How does a binder grip a surface made mostly of beta strands, where aromatic and aliphatic side chains lie among charged and polar ones? It has to cover the greasy groups without leaving the polar ones stripped of water and unpaired. That is the problem at this site on a Streptococcus sensor histidine kinase, and the binder is a nanobody. All structures and effects on binding described here are computed predictions, not laboratory measurements.

Target sequence: MLTIKADLVQTLLGRGEVVKAQEEVADLQTITKHAMQNVRQIVGSLKDHQIAQELVVIRKMLELAGVDFHIEGESVVKALPTDLQSKTAMILRELVNNLMKHSQAKKCSLRFNRDQNHVYLFYHDDVLGFSDLDGQELHSIKERLIPLQGQVRITSLSKPTEIIVSIPIKE

Starting nanobody: QWQLVESGGGLVQAGGSLRLSCTASGFTIGIHDLGWYRQTAGNEREWVAFISVFGTTRYADSVKGRFTISRDNAKNTVYLQMNSLKPEDTAVYYCAAEHPPDGELSWGQGTPVTVSS

Computed backbone of the complex, before any changes:
Amino acid sequence: MLTIKADLVQTLLGRGEVVKAQEEVADLQTITKHAMQNVRQIVGSLKDHQIAQELVVIRKMLELAGVDFHIEGESVVKALPTDLQSKTAMILRELVNNLMKHSQAKKCSLRFNRDQNHVYLFYHDDVLGFSDLDGQELHSIKERLIPLQGQVRITSLSKPTEIIVSIPIKE
Amino acid sequence: QWQLVESGGGLVQAGGSLRLSCTASGFTIGIHDLGWYRQTAGNEREWVAFISVFGTTRYADSVKGRFTISRDNAKNTVYLQMNSLKPEDTAVYYCAAEHPPDGELSWGQGTPVTVSS
Repeated sequence: MLTIKADLVQTLLGRGEVVKAQEEVADLQTITKHAMQNVRQIVGSLKDHQIAQELVVIRKMLELAGVDFHIEGESVVKALPTDLQSKTAMILRELVNNLMKHSQAKKCSLRFNRDQNHVYLFYHDDVLGFSDLDGQELHSIKERLIPLQGQVRITSLSKPTEIIVSIPIKE
Repeated sequence: QWQLVESGGGLVQAGGSLRLSCTASGFTIGIHDLGWYRQTAGNEREWVAFISVFGTTRYADSVKGRFTISRDNAKNTVYLQMNSLKPEDTAVYYCAAEHPPDGELSWGQGTPVTVSS
């Protein structure tokens, strides 16, 4: 549906039918808004955001936006305590929300791994829009990491965007 | 303990090629961003090349188009293919692994490269 409407908009613009193209863009925006609201309502009805549930939501959101989503190492994070899983799920939501705000991404990859002292989330997307990935866009992620004594670092700002989140494992 | 061991350095004529290797022991490189640096006598180490966990590469302008960094996580090794070498490339080359949480670097011992005219 969204791809067909995007193709229609391009066709209309090529023919010079700007008013009709604008109408189709408005329809596309409405459809996207309602789809996002439905996904948020499903997530909001789940009291605990375990990582497995969050990954299902993220995959559906990215598929609706036409983004190829690839994930490795799910078993690492699924073996974490439930509280750490919930905190990781919230961080993932913020990363995906930043991707969706820019809407130019075609691919998104996540890798989970760990060593003896930390669990890691490696995030990669092909976004061309983080030309100004200042502290503002990472601020909410940094705030969520403070109680976990975690860190976030940007290893590539754009084309691609690559981010490392690390959370200490403490007993 | 963490060790990085470089190899493949030596004497080469200008226009020639060398392939440097760096093998890690005591840790697996699969979660590390990796880099190559070089140092000439009396100067600070200069960054040469970078490769991320995802394989994204970056190069210093002075080597772009001539050098290629790569990683083989199964062999726990990072490589630097150096082509079209110039006398200015003469240096001791170090590999480095970035500690994921804080970005601190672990260094190898270095391998000397001499490019003669």

Residues are numbered sequentially along each chain, not by an antibody scheme. Each round edits the incumbent, the best nanobody so far.

What happens in round 1, with Ile31 to Asn in CDR1 and Asp102 to Pro in CDR3?

Result: The pair is predicted to be deleterious, and the starting design stays. Neither nanobody can be placed reliably on the target, so contacts cannot explain the difference.

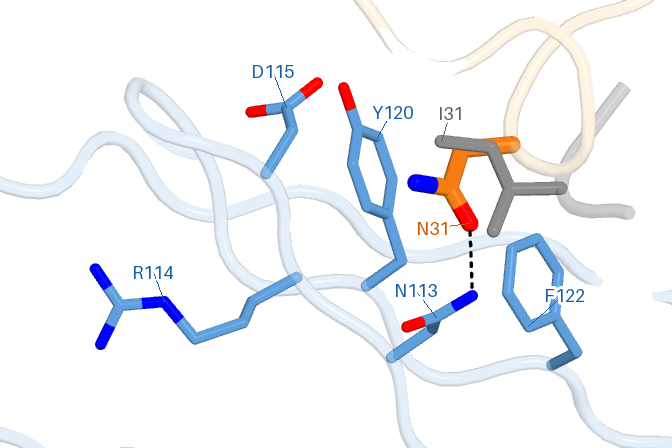
Ile31 to Asn near target Asn113, Tyr120 and Phe122, with the old side chain gray, the new one orange and target residues blue. These views use one predicted model apiece and draw its polar contacts as dashes; the text follows the consensus of the predictions, so the two can differ.

What does Gly30 to Ser in CDR1 do in round 2?

Result: Predicted affinity increases, and this variant becomes the incumbent. The nanobody now adopts a defined position, with Ser30 grazing target Asn113. So light a contact hardly explains the gain; serine may also steady the loop, since it allows fewer backbone conformations than glycine.

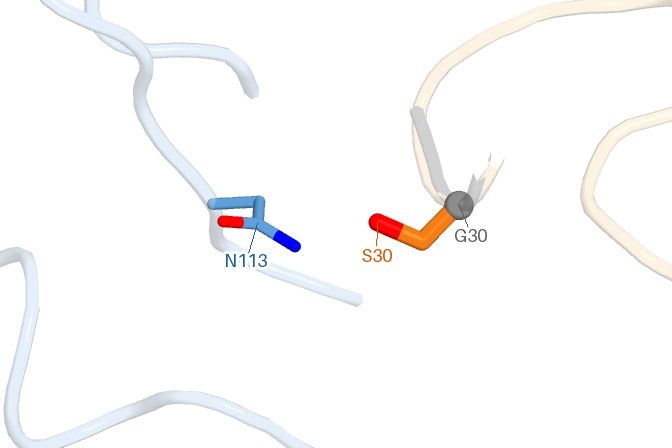
Gly30 to Ser beside target Asn113.

How do Ile31 to Leu in CDR1 and Thr56 to Tyr in CDR2 fare in round 3?

Result: The variant is predicted to bind far more weakly and is dropped. In the incumbent, Ile31 rests against target Asn113, Asp115, Tyr120 and Phe122, while Thr56 meets target Pro160 and hydrogen-bonds to Glu162. The variant has no dependable placement. A bulky tyrosine may be unable to reproduce threonine's close hydrogen bond, but either edit could be responsible.

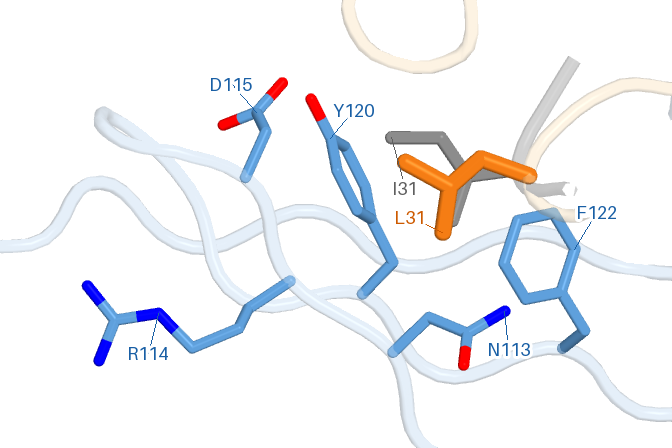
Ile31 to Leu among target Asn113, Asp115, Tyr120 and Phe122.

Round 4 makes two CDR3 edits, His99 to Ile and Pro100 to Glu. What follows?

Result: Predicted affinity decreases sharply, and the incumbent stands. His99 only brushes target Arg153, whereas Pro100 lies against target Tyr120 and hydrogen-bonds to Arg153 through its backbone. After the edits, the binding geometry is uncertain. Losing proline's rigid, nonpolar ring is a plausible cause, though it is not tested alone.

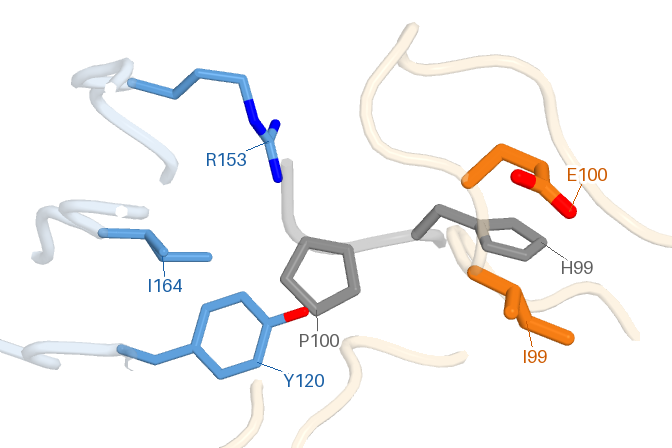
Pro100 to Glu and His99 to Ile, overlaid on the earlier design's pose, with target Tyr120, Arg153 and Ile164.

What comes of Ile31 to Met in CDR1 with Pro101 to Arg in CDR3 in round 5?

Result: The variant is predicted to bind more tightly, and both edits are carried forward. Met31 keeps target Asn113, Tyr120 and Phe122 and trades Asp115 for Arg114. Arg101 retains proline's contacts with target His118 and Tyr120 but loses Ser166. Binder Pro100 also gains target Phe122 and Ile164. The flexible new side chains may let both loops settle onto this hydrophobic patch, but the credit belongs to the pair.

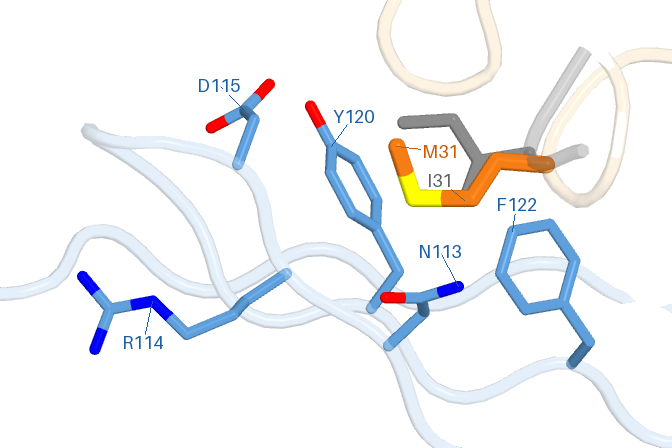
Ile31 to Met with target Asn113, Arg114, Tyr120 and Phe122.

In round 6, what is the effect of Met31 to Ile together with Arg58 to Lys in CDR2?

Result: The combination is predicted to be strongly deleterious, so Met31 and Arg58 remain. Isoleucine keeps target Asn113, Tyr120 and Phe122 but misses Arg114. Arg58's hydrogen bond to target Ser156 dwindles to a faint touch with lysine, while binder Ser30 gains a hydrogen bond to target Asn113. Both replacements are shorter, so lost reach may matter at either position.

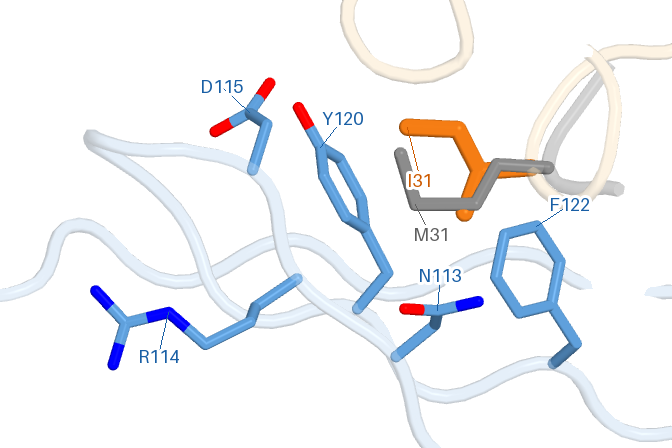
Met31 to Ile with target Asn113, Arg114, Tyr120 and Phe122.

What about Glu98 to Tyr in CDR3, in round 7?

Result: The edit is predicted to be neutral and is not adopted. Glu98 forms a salt bridge with target Arg153, whereas tyrosine finds no lasting partner. Binder Met31 also loses target Phe122, and binder Pro100 loses target Ile164. These losses do not explain an unchanged outcome; perhaps the salt bridge only just repays the cost of taking its charges out of water.

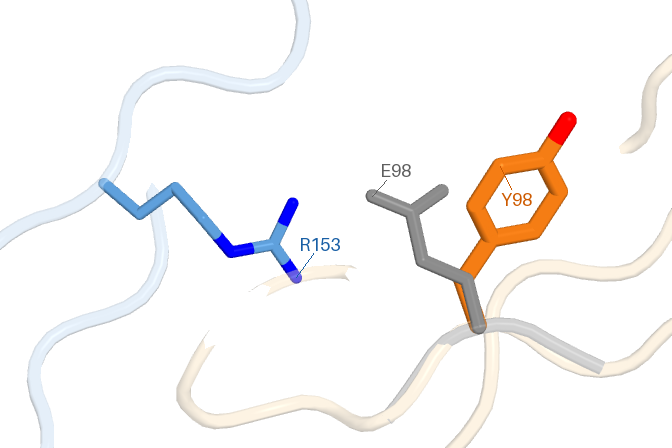
Glu98 to Tyr beside target Arg153.

How does round 8 turn out, with Arg101 to Phe and Asp102 to Ser in CDR3?

Result: Predicted affinity decreases greatly, and neither edit is kept. Phe101 leaves target His118, keeps Tyr120 and spreads over Gln151 through Arg153 and Ile164 through Ser166. Ser102 loses aspartate's light contact with target Arg153. Elsewhere, binder Ser30 gains hydrogen bonds to target Arg111 and Asn113, but binder Ser52 loses its bond to target Glu162, and binder Phe54 exchanges target Ser109 and Arg111 for Ile164. Broader contact in CDR3 appears to come at the price of unseating CDR2.

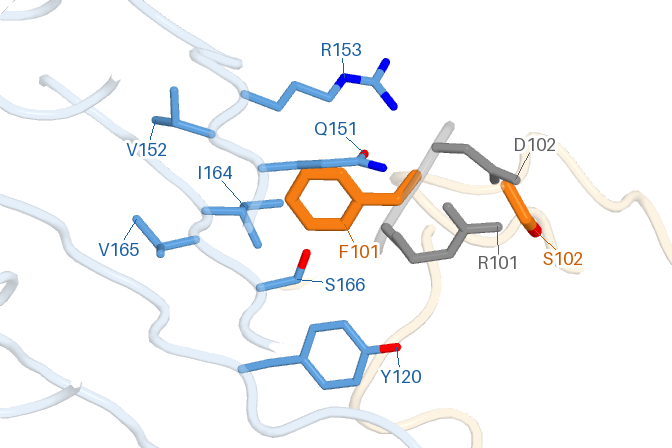
Arg101 to Phe and Asp102 to Ser with target Tyr120, Gln151, Arg153, Ile164 and Ser166.

Round 9 combines Ser52 to Arg in CDR2 with Glu98 to Tyr. With what effect?

Result: The variant is predicted to bind much more weakly and is set aside. The incumbent's Ser52 hydrogen-bonds to target Glu162 and its Glu98 pairs with target Arg153; the variant finds no convincing fit. Since Glu98 to Tyr alone is predicted to be neutral, suspicion falls on Arg52, which may be too large here even though its charge complements the target's glutamate.

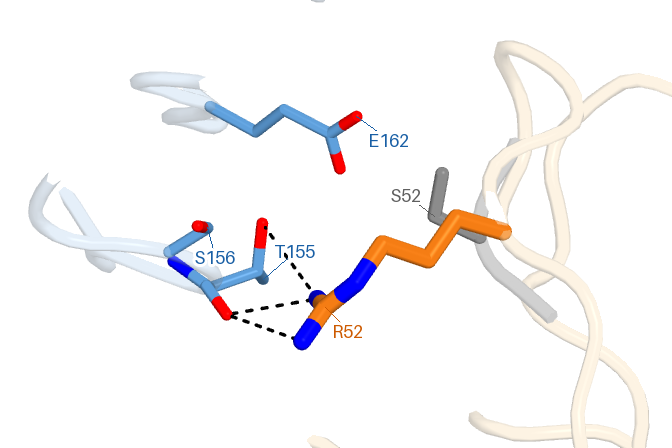
Ser52 to Arg near target Thr155, Ser156 and Glu162.

What does round 10 show for Gly103 to Tyr in CDR3?

Result: The edit is predicted to be highly deleterious, and glycine stays. Gly103 just skims target Arg153, yet with tyrosine the complex is no longer modelled reliably. There may be no room for a ring, or the loop may need a backbone shape that glycine adopts most easily.

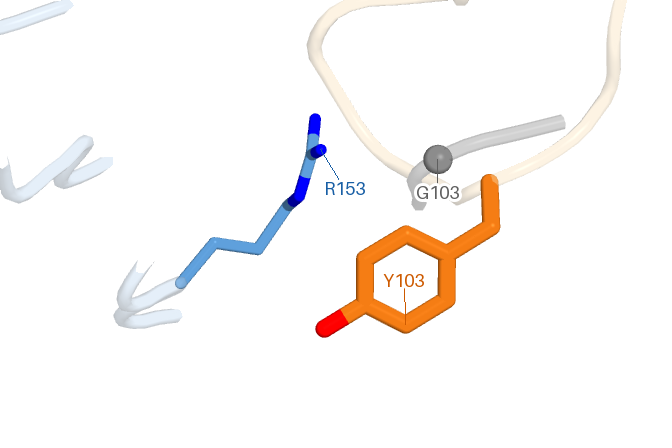
Gly103 to Tyr beside target Arg153.

What if Arg101 to Asp accompanies Gly103 to Tyr, as in round 11?

Result: Predicted affinity decreases steeply, leaving the incumbent in place. Arg101 lies against target His118 and Tyr120, and Gly103 near target Arg153, but the variant's contacts cannot be assigned with confidence. Tyr103 alone produces a large predicted loss, so this shows only that Asp101 does not rescue it.

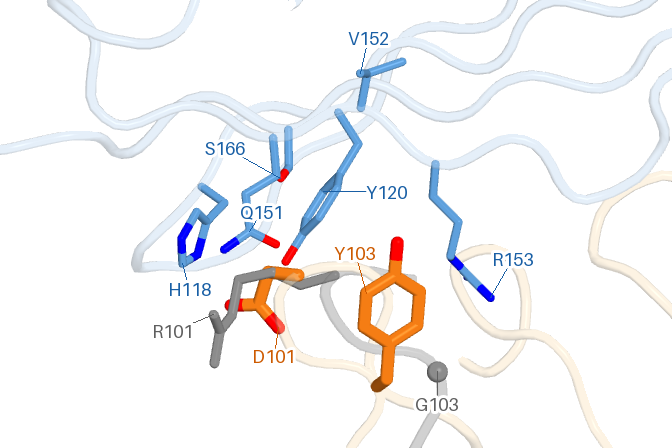
Arg101 to Asp and Gly103 to Tyr with target His118, Tyr120, Gln151 and Arg153.

How does Asp102 to Glu in CDR3 compare in round 12?

Result: The variant is predicted to bind more weakly, so Asp102 is retained. Glutamate has the same charge but loses the marginal contact with target Arg153. Binder Arg101 gains a hydrogen bond to target His118 and contact with Gln151, so the contacts give no clear explanation. The extra methylene may shift the loop unfavorably.

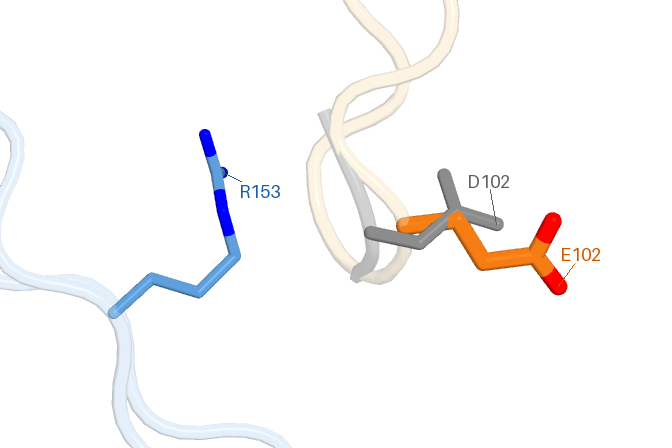
Asp102 to Glu beside target Arg153.

What follows from Phe54 to Ile in CDR2, in round 13?

Result: The edit is predicted to be severely deleterious and is discarded. Phe54 lies across target Ser109, Arg111, Phe122, Tyr123, His124 and Glu162, and with isoleucine the nanobody has no well-defined position. Hydrophobicity alone seems insufficient: a flat ring can cover neighboring strands in a way that a smaller, branched side chain probably cannot.

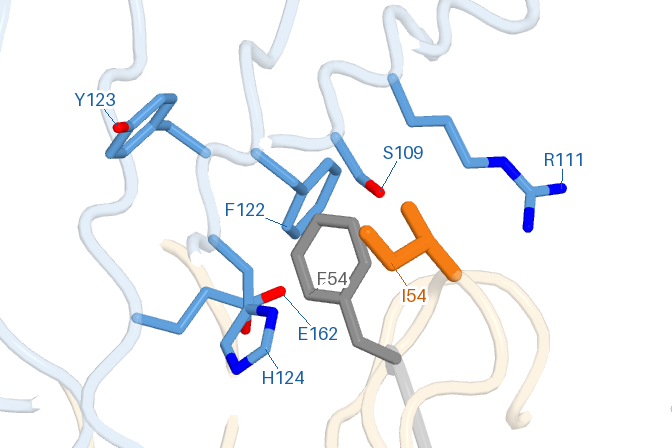
Phe54 to Ile with target Ser109, Arg111, Phe122, Tyr123, His124 and Glu162.

Round 14 pairs Asp33 to Asn in CDR1 with Arg101 to His in CDR3. How does it fare?

Result: Predicted affinity increases greatly, and both edits enter the incumbent. His101 keeps arginine's contacts with target His118 and Tyr120, adds Gln151 and hydrogen-bonds to Ser166. Asn33 lightly touches target Thr155, as aspartate does, and now also Ile164. A compact polar ring may suit this mixed aromatic and polar patch, and removing a charge beside target Ile164 may help too. The two effects are not separated.

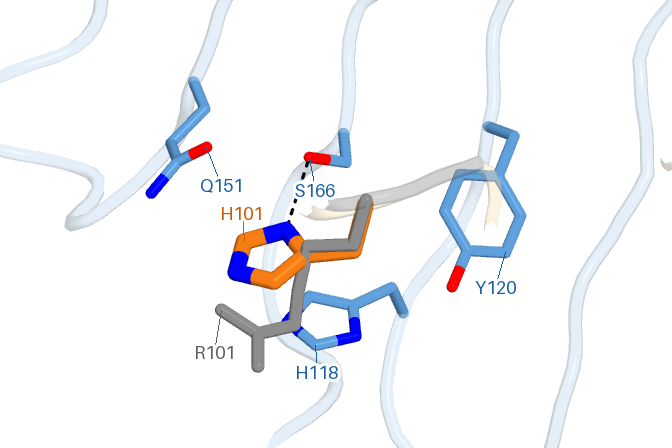
Arg101 to His with target His118, Tyr120, Gln151 and Ser166.

What do Thr56 to Glu in CDR2 and His101 to Thr in CDR3 do in round 15?

Result: The variant is predicted to bind far more weakly, and the incumbent holds. Glu56 keeps target Pro160 and gains contact and a hydrogen bond with His124, but loses the bond to target Glu162, whose like charge may repel it. Thr101 keeps target His118 and Tyr120 while losing Gln151 and the bond to Ser166. Either edit could account for the decline.

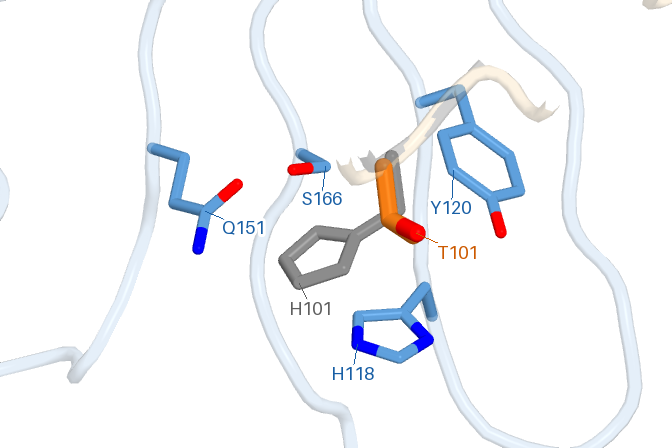
His101 to Thr with target His118, Tyr120, Gln151 and Ser166.

The best design overall comes from round 14 and carries Gly30 to Ser, Ile31 to Met, Asp33 to Asn and Pro101 to His. Its interface is modelled with confidence, and it is predicted to bind far more tightly than the start.

Final nanobody: QWQLVESGGGLVQAGGSLRLSCTASGFTISMHNLGWYRQTAGNEREWVAFISVFGTTRYADSVKGRFTISRDNAKNTVYLQMNSLKPEDTAVYYCAAEHPHDGELSWGQGTPVTVSS

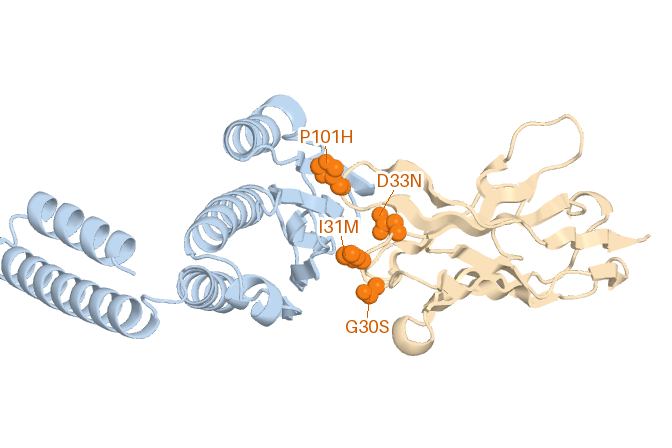
The whole final complex, with the target pale blue, the binder pale orange and side chains that differ from the start as orange spheres.

The predictions favor a binder that covers the target's Tyr120 and Phe122 with nonpolar side chains: a flexible Met31, a flat Phe54 and a rigid Pro100, assisted by Val53, whose backbone also bonds to target Arg111. Around these, they favor small hydroxyl groups at binder positions 52 and 56 for target Glu162, the long Arg58 for target Ser156, and a ring at binder position 101 that can both meet target Tyr120 and hydrogen-bond to Ser166. Single edits support binder Ser30, Phe54, Asp102 and Gly103; the other preferences rest on paired edits or modelled contacts.

The predictions disfavor bulk at binder position 103 and probably at 52 and 56, a longer acid at 102, and loss of the ring at 54. The salt bridge from binder Glu98 appears dispensable, and extra CDR3 contact is not expected to help if it displaces CDR2.